# A nanobody against an HpcH/HpaI aldolase

The binder covers a mixed surface of the HpcH/HpaI aldolase from *Mycoavidus cysteinexigens*, where helices bearing charged and aliphatic side chains meet a short strand and several loops. Every structure and change in binding described here comes from computation, not measurement.

Target sequence, possibly a single domain: MNAAKITELEIIDTPYFDARDFDGLIADSLRVRELGYTGKAAIHPLQIQHINEIFQPDEAELYRARRIVATAQENEGNAYLLDGTLIGTPLIKAAQRLLDKYDQINR

Starting nanobody: QVQLQESGGGLVQAGGSLRLSCAASGSTSDIARLGWYRQAPGKQRELLASIILGDIIRYADSVKDRFTISRDNAKNTVYLQINSLKPEDTAVYYCNSSEDVWGSGAGSYWGQGTQVTVSS

Predicted starting complex, target first:
Amino acid sequence: MNAAKITELEIIDTPYFDARDFDGLIADSLRVRELGYTGKAAIHPLQIQHINEIFQPDEAELYRARRIVATAQENEGNAYLLDGTLIGTPLIKAAQRLLDKYDQINR
Amino acid sequence: QVQLQESGGGLVQAGGSLRLSCAASGSTSDIARLGWYRQAPGKQRELLASIILGDIIRYADSVKDRFTISRDNAKNTVYLQINSLKPEDTAVYYCNSSEDVWGSGAGSYWGQGTQVTVSS
């Protein structure tokens, strides 16, 4: 089967144009994050820190992703059960992409 | 490829409850994130609850005290229990699956939706 493979694509939202309104920036960034955006364009350097804090993975996501990748290495990349959940190659790759994004943001 | 079918919607009086189901078929082992959304007429679609990497559960603040997401892996089905319903909960409820943690994008699939109507 030639199932479509998941390719990580950056999905960047347009800027928040009121550069003095950080509360609005944060609210708008949270909204688009829930819609699946992976980042947001900035029009002012002071926006960048707020944007990065919103779009980085949190500690629960990091812990779960690290467990998935570590367990996958022990199973030579084959599908396996982790805490009752079937883990296949695309989910392993999704976990790795999450870790890579964290490293990009926090270098 | 994943196919999603929602069910369990209907007409209910304010204060009532419904259990929505999202049955998944196809390449379900590829799902990194599964979420419930709703969209009322003239409003943006909003995320209500999600399961991420098979384990992490998230809720929107607006519903976290009334809605519960759960999963039956043997049936490849995800549920949304919606309690203490209010007329403002009237909407089409959709489930979405994604092969990425961040939600909709490449490898993202939507169901057809199920209507929930809450009368006063």

Numbering is sequential along each chain, not by an antibody scheme. All swaps are in the binder, mainly its recognition loops, CDR1 to CDR3. Each variant is compared with the working design, the best so far, which changes only where stated.

## Variant 1

The variant combining arginine 58 to isoleucine and tryptophan 102 to asparagine should bind far less tightly than the starting design. It has no reliable docking geometry. The swaps remove a CDR2 salt bridge to target Asp58 and a CDR3 ring lying against target Thr38, Leu98 and Lys101; either loss could matter.

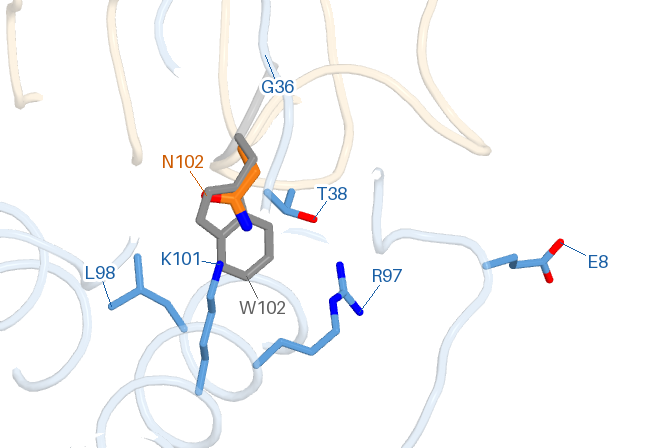
Tryptophan 102 to asparagine near target Thr38, Leu98 and Lys101, with the old side chain gray, the new orange and target residues blue. Each close-up shows one of several predicted models, with close polar atoms joined by dashes; the text goes by what most predictions agree on, which may be fewer bonds.

## Variant 2

Once serine 27 to glycine, leucine 53 to glycine and tryptophan 102 to tyrosine are introduced, the predicted interaction weakens sharply. Placement becomes uncertain. Ser27 in CDR1 has no steady partner, so likelier causes are the smaller ring at 102 and the loss of CDR2's Leu53 from among target Arg64, Ala65, Ile68, Leu91 and Ala95.

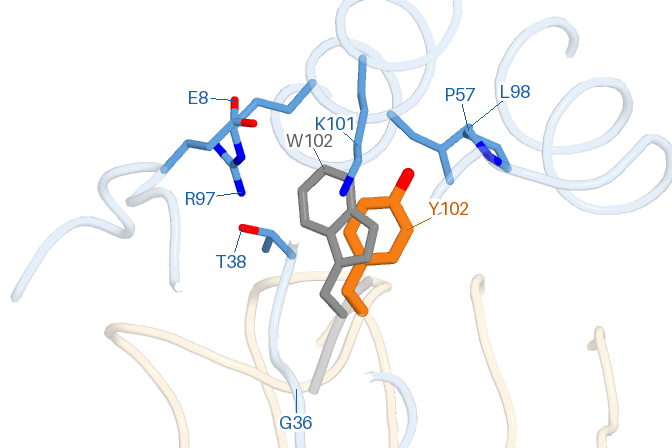
Tryptophan 102 to tyrosine, overlaid on the earlier pose, near target Thr38, Leu98 and Lys101.

## Variant 3

With aspartate 55 to phenylalanine, glutamate 99 to glycine and alanine 106 to serine, predicted binding is much looser. No dependable complex emerges. Phenylalanine cannot replace the salt bridge from CDR2's Asp55 to target Arg64. In CDR3, glycine may loosen the backbone that hydrogen-bonds to target Arg97, while Ala106 has no regular contact to lose.

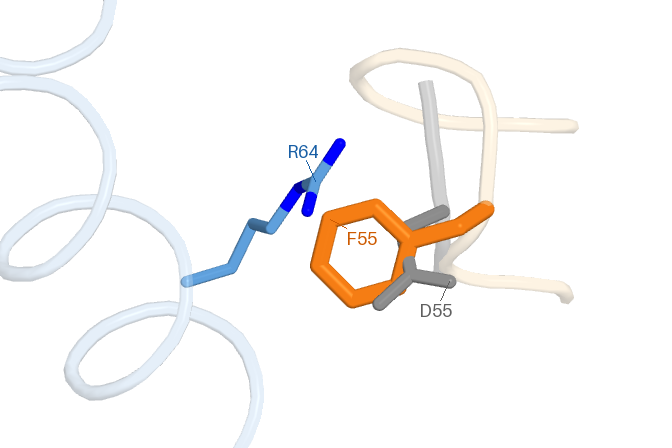
Aspartate 55 to phenylalanine, overlaid on the earlier pose, beside target Arg64.

## Variant 4

The computed effect of aspartate 55 to glutamate, isoleucine 56 to aspartate and glycine 107 to methionine is strongly detrimental. The pose is unresolved. Glutamate retains the charge at 55, but aspartate plausibly suits position 56 poorly, since isoleucine there rests against target Ala60 and Arg64. Gly107 in CDR3 makes no steady contact.

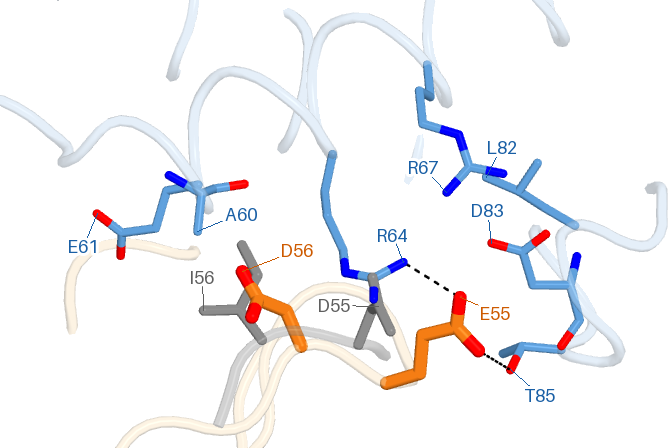
Aspartate 55 to glutamate and isoleucine 56 to aspartate near target Ala60, Glu61 and Arg64.

## Variant 5

Together, serine 27 to asparagine, glycine 54 to arginine and serine 104 to alanine push predicted binding downward. The binder cannot be placed with confidence. Arginine may crowd the spot where CDR2's Gly54 backbone bonds to target Thr85, and alanine lacks the hydroxyl linking CDR3's Ser104 to the backbone of target Leu35.

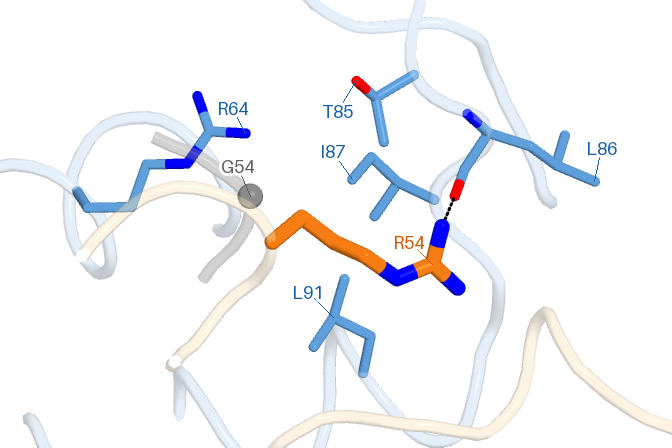
Glycine 54 to arginine near target Arg64, Thr85 and Leu91.

## Variant 6

The variant carrying serine 27 to valine, serine 29 to glycine and leucine 53 to isoleucine should bind much less tightly. Its orientation is uncertain. Glycine removes the CDR1 side chain touching target Leu86, and isoleucine, branching nearer the backbone, may fit leucine's hydrophobic niche poorly.

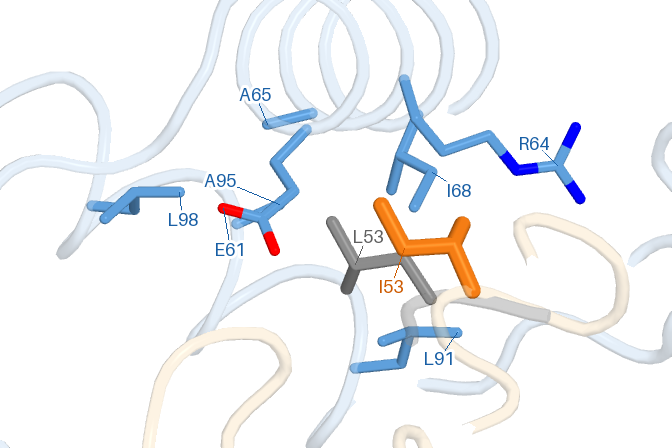
Leucine 53 to isoleucine near target Arg64, Ile68 and Leu91.

## Variant 7

Once leucine 53 to phenylalanine and glycine 103 to tyrosine are introduced, the predicted interaction strengthens, and this becomes the working design. Phe53 keeps leucine's contacts and extends to target Ala94 and Leu98. In CDR3, where glycine only grazes target Gly36, Tyr103 hydrogen-bonds to target Asn52 and leans on Lys101.

The pose also shifts: binder Arg33 loses its salt bridge to target Glu34, while framework Leu47 pairs backbones with target Leu35. The gain could come from either ring or from this repositioning.

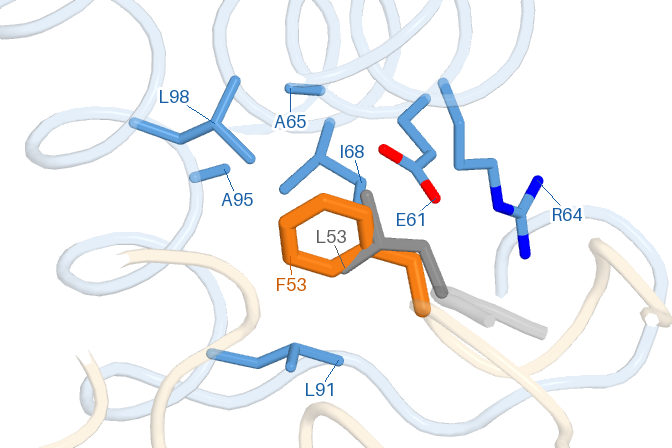
Leucine 53 to phenylalanine near target Ile68, Leu91 and Leu98.

## Variant 8

With threonine 28 to isoleucine, phenylalanine 53 to leucine and glycine 54 to asparagine, predicted binding is tighter, and all three carry forward. Position 28 in CDR1 has no steady partner either way. Leu53 covers less than the ring, retaining target Arg64, Ala65 and Ile68. Asn54 exchanges glycine's bond to target Thr85 for glancing contacts nearby, and binder Asp30 gains a hydrogen bond to the backbone of target Gly88. These contacts do not clearly explain the improvement.

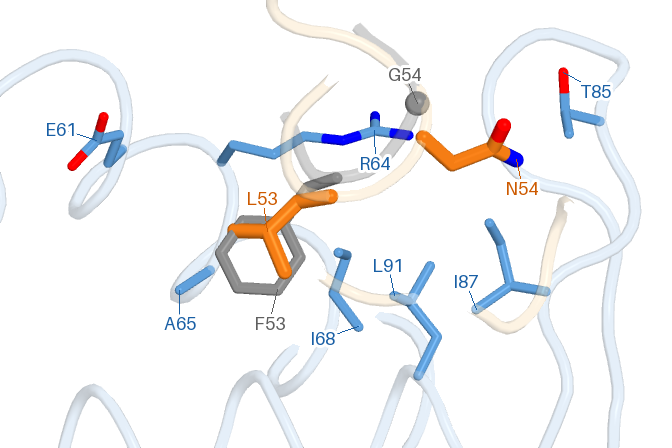
Phenylalanine 53 to leucine and glycine 54 to asparagine near target Arg64, Ile68 and Thr85.

## Variant 9

The computed effect of serine 29 to phenylalanine, tyrosine 103 to glycine and glycine 105 to proline is favorable, making this the working design. Phe29 trades serine's hydrogen bond to the backbone of target Leu86 for nonpolar contact with that residue. Gly103 gives up target Lys101 but keeps a backbone pairing with Thr38 that Tyr103 has by this stage. Pro105 settles against target Ile12, where glycine only brushes Glu8, and may stiffen CDR3.

Binder Arg33 and Asn54 gain bonds to the backbones of target Gly36 and Leu86, respectively, though binder Gln44 and Trp102 lose some contacts. No swap can be credited alone.

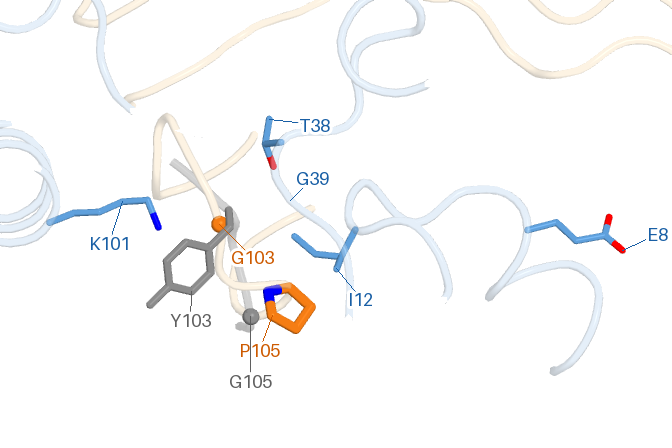
Tyrosine 103 to glycine and glycine 105 to proline near target Ile12, Thr38 and Lys101.

## Variant 10

Together, phenylalanine 29 to leucine, aspartate 30 to tyrosine and arginine 33 to histidine, all in CDR1, push predicted binding steeply downward. Leu29 only skims target Leu86, although Tyr30 keeps target Pro90 and adds Gly88. Histidine, probably too short, loses arginine's hold on target Gly36 and Thr38. The pose shifts, and framework Tyr37 also leaves target Gly36.

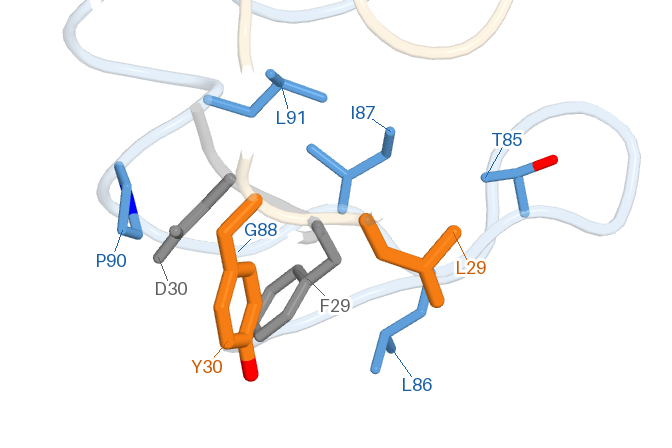
Aspartate 30 to tyrosine and phenylalanine 29 to leucine near target Leu86, Gly88 and Pro90.

## Variant 11

The variant combining asparagine 96 to isoleucine, glycine 103 to alanine and serine 108 to aspartate, all in CDR3, should bind less tightly. Ile96 loses a faint contact with target Ile11, which position 108 still touches. Ala103 meets target Thr38 without the backbone pairing, and binder Arg33 loses its bond to target Gly36. Since tyrosine also makes that pairing, side-chain size alone seems an insufficient explanation.

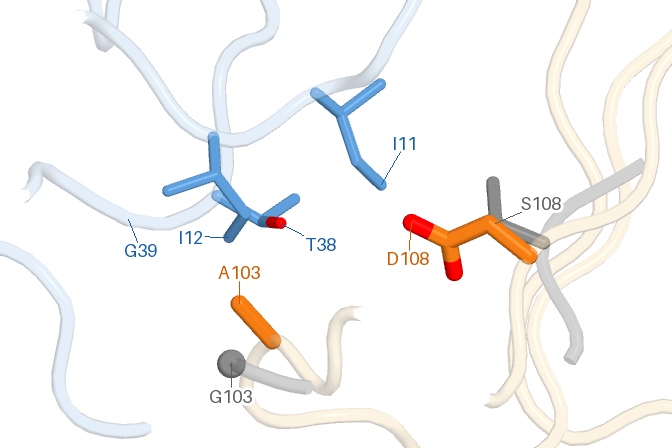
Glycine 103 to alanine and serine 108 to aspartate near target Ile11 and Thr38.

## Variant 12

Once phenylalanine 29 to valine, arginine 33 to isoleucine and glutamate 99 to isoleucine are introduced, the predicted interaction weakens greatly. Val29 touches target Thr85 instead of Leu86, and nonpolar Ile33 cannot reproduce arginine's bond to target Gly36. Binder Tyr37 and Asn54 also lose hydrogen bonds. Ile99 retains its backbone bond to target Arg97, suggesting the trouble lies in CDR1.

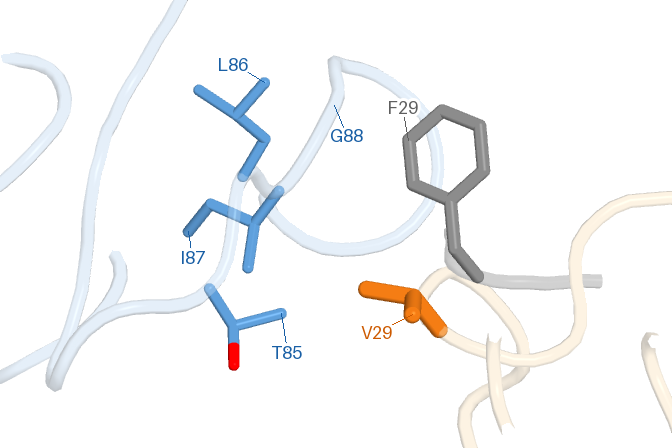
Phenylalanine 29 to valine near target Thr85 and Leu86.

## Variant 13

With isoleucine 52 to leucine, leucine 53 to phenylalanine and arginine 58 to glutamate, predicted binding is far looser. No convincing pose remains. Leucine reshapes a CDR2 contact with target Glu61, and phenylalanine has been accommodated at 53 before. The likeliest culprit is glutamate, which puts negative charge where arginine bridges target Asp58 and Glu61.

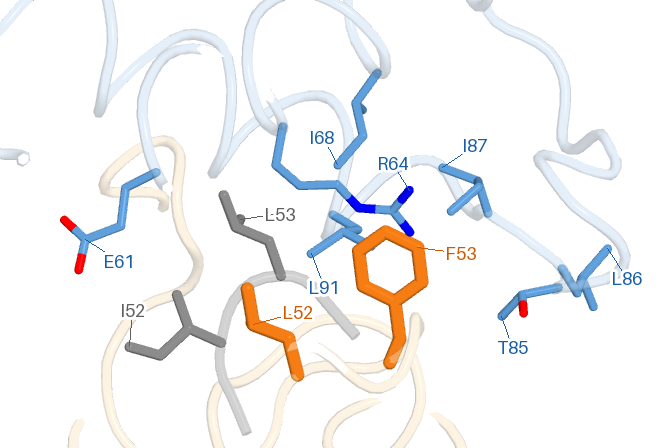
Leucine 53 to phenylalanine and isoleucine 52 to leucine, overlaid on the earlier pose, near target Glu61, Arg64 and Ile68.

## Variant 14

The computed effect of aspartate 30 to phenylalanine, valine 101 to alanine and glycine 103 to isoleucine is severely detrimental. Phe30 still meets target Pro90, and CDR3's Ala101 still meets target Leu98. Ile103, however, exchanges the backbone pairing with target Thr38 for contact with target Arg33. The binder's Arg33 and Tyr37 lose their bonds to target Gly36, suggesting that this whole patch is disturbed.

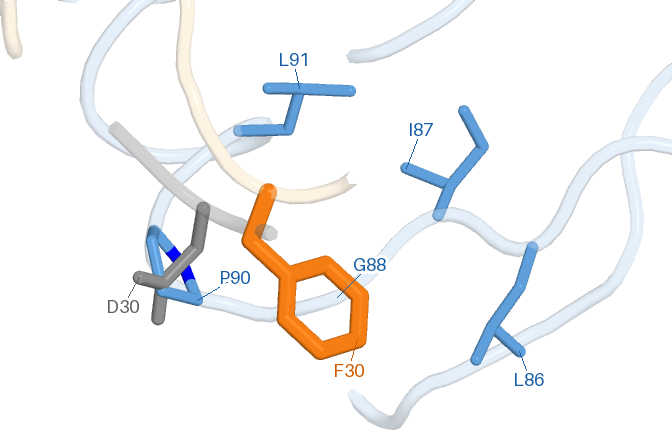
Aspartate 30 to phenylalanine near target Gly88, Pro90 and Leu91.

## Variant 15

Together, phenylalanine 29 to serine, leucine 53 to phenylalanine and aspartate 55 to phenylalanine drive predicted binding far downward. Ser29 scarcely reaches target Leu86. Phe53 spreads across more hydrophobic surface but loses the backbone bond to target Arg64, which Phe55 touches without aspartate's complementary charge. Binder Arg33 releases target Gly36 and Thr38. Broader nonpolar contact apparently does not repay these losses.

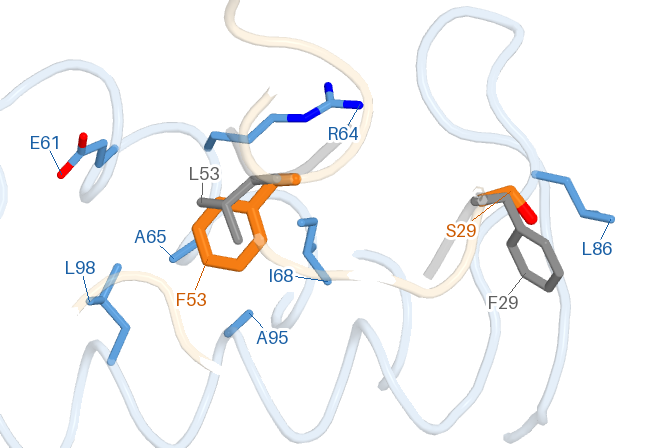
Leucine 53 to phenylalanine and phenylalanine 29 to serine near target Arg64, Leu86 and Leu98.

## Variant 16

The variant carrying isoleucine 31 to valine, leucine 53 to lysine and asparagine 96 to serine should bind far less tightly. Its position on the target is indeterminate. CDR1's Ile31 and CDR3's Asn96 only graze target Leu91 and Ile11, respectively, so suspicion falls on lysine, which brings positive charge to a nonpolar site beside target Arg64.

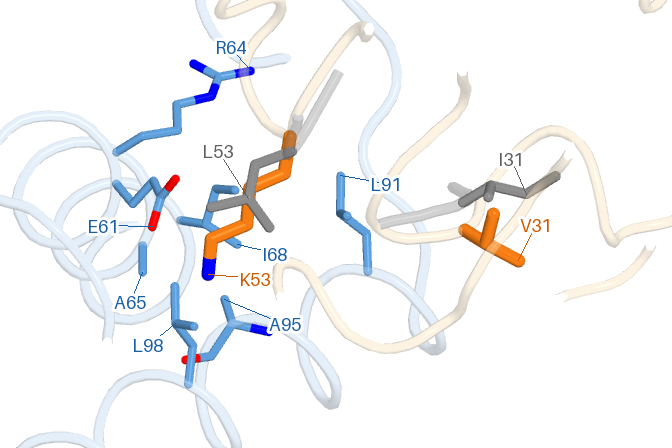
Leucine 53 to lysine and isoleucine 31 to valine, overlaid on the earlier pose, near target Arg64, Ile68 and Leu91.

## Variant 17

Once aspartate 30 to glycine, isoleucine 56 to threonine and serine 108 to leucine are introduced, the predicted interaction weakens greatly. Gly30 hardly reaches target Pro90, and the smaller, more polar Thr56 keeps target Ala60 but loses Glu61 and Arg64. Leu108 trades target Ile11 for fleeting contacts nearby. Binder Arg33 and Tyr37 again lose their bonds to target Gly36.

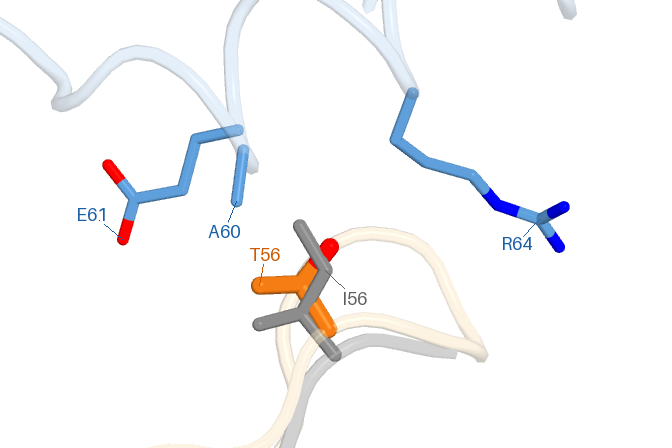
Isoleucine 56 to threonine near target Ala60, Glu61 and Arg64.

## The final design

Variant 9 is the best overall, with a confidently modelled interface and far stronger predicted binding than the start. It retains threonine 28 to isoleucine, serine 29 to phenylalanine, glycine 54 to asparagine and glycine 105 to proline.

Final sequence: QVQLQESGGGLVQAGGSLRLSCAASGSIFDIARLGWYRQAPGKQRELLASIILNDIIRYADSVKDRFTISRDNAKNTVYLQINSLKPEDTAVYYCNSSEDVWGSPAGSYWGQGTQVTVSS

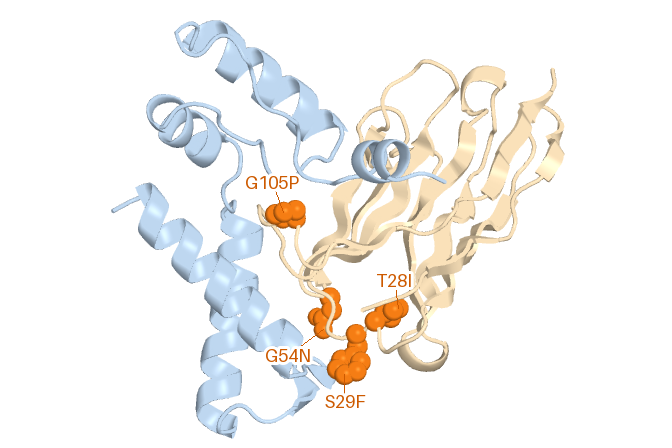
The final complex, with the target pale blue, the binder pale orange and side chains differing from the start as orange spheres.

## What this target wants

Because swaps always come in groups, individual preferences remain inferences. In CDR2, the predictions favor leucine at 53, with phenylalanine acceptable in some settings, and small, polar Asn54 beside the target's strand. Asp55 and hydrophobic Ile56 flank target Arg64, while Arg58 complements target Asp58 and Glu61.

In CDR1, they favor an aromatic at 29 against target Leu86, Asp30 by target Pro90, and long, hydrogen-bonding Arg33. Its bond to target Gly36 disappears in every confidently placed variant made from the final design. In CDR3, they favor Asp100 opposite target Arg97, Val101 against target Leu98, broad Trp102, Gly103 pairing with target Thr38, and Pro105 against target Ile12. Framework Tyr37, Gln44, Arg45, Leu47 and Trp110, never swapped, add hydrogen bonds and packing.

The predictions argue against glycine, isoleucine or lysine at 53, polar replacements at 56, losing arginine at 33 or 58, shrinking Phe29 or Trp102, and alanine or isoleucine at 103.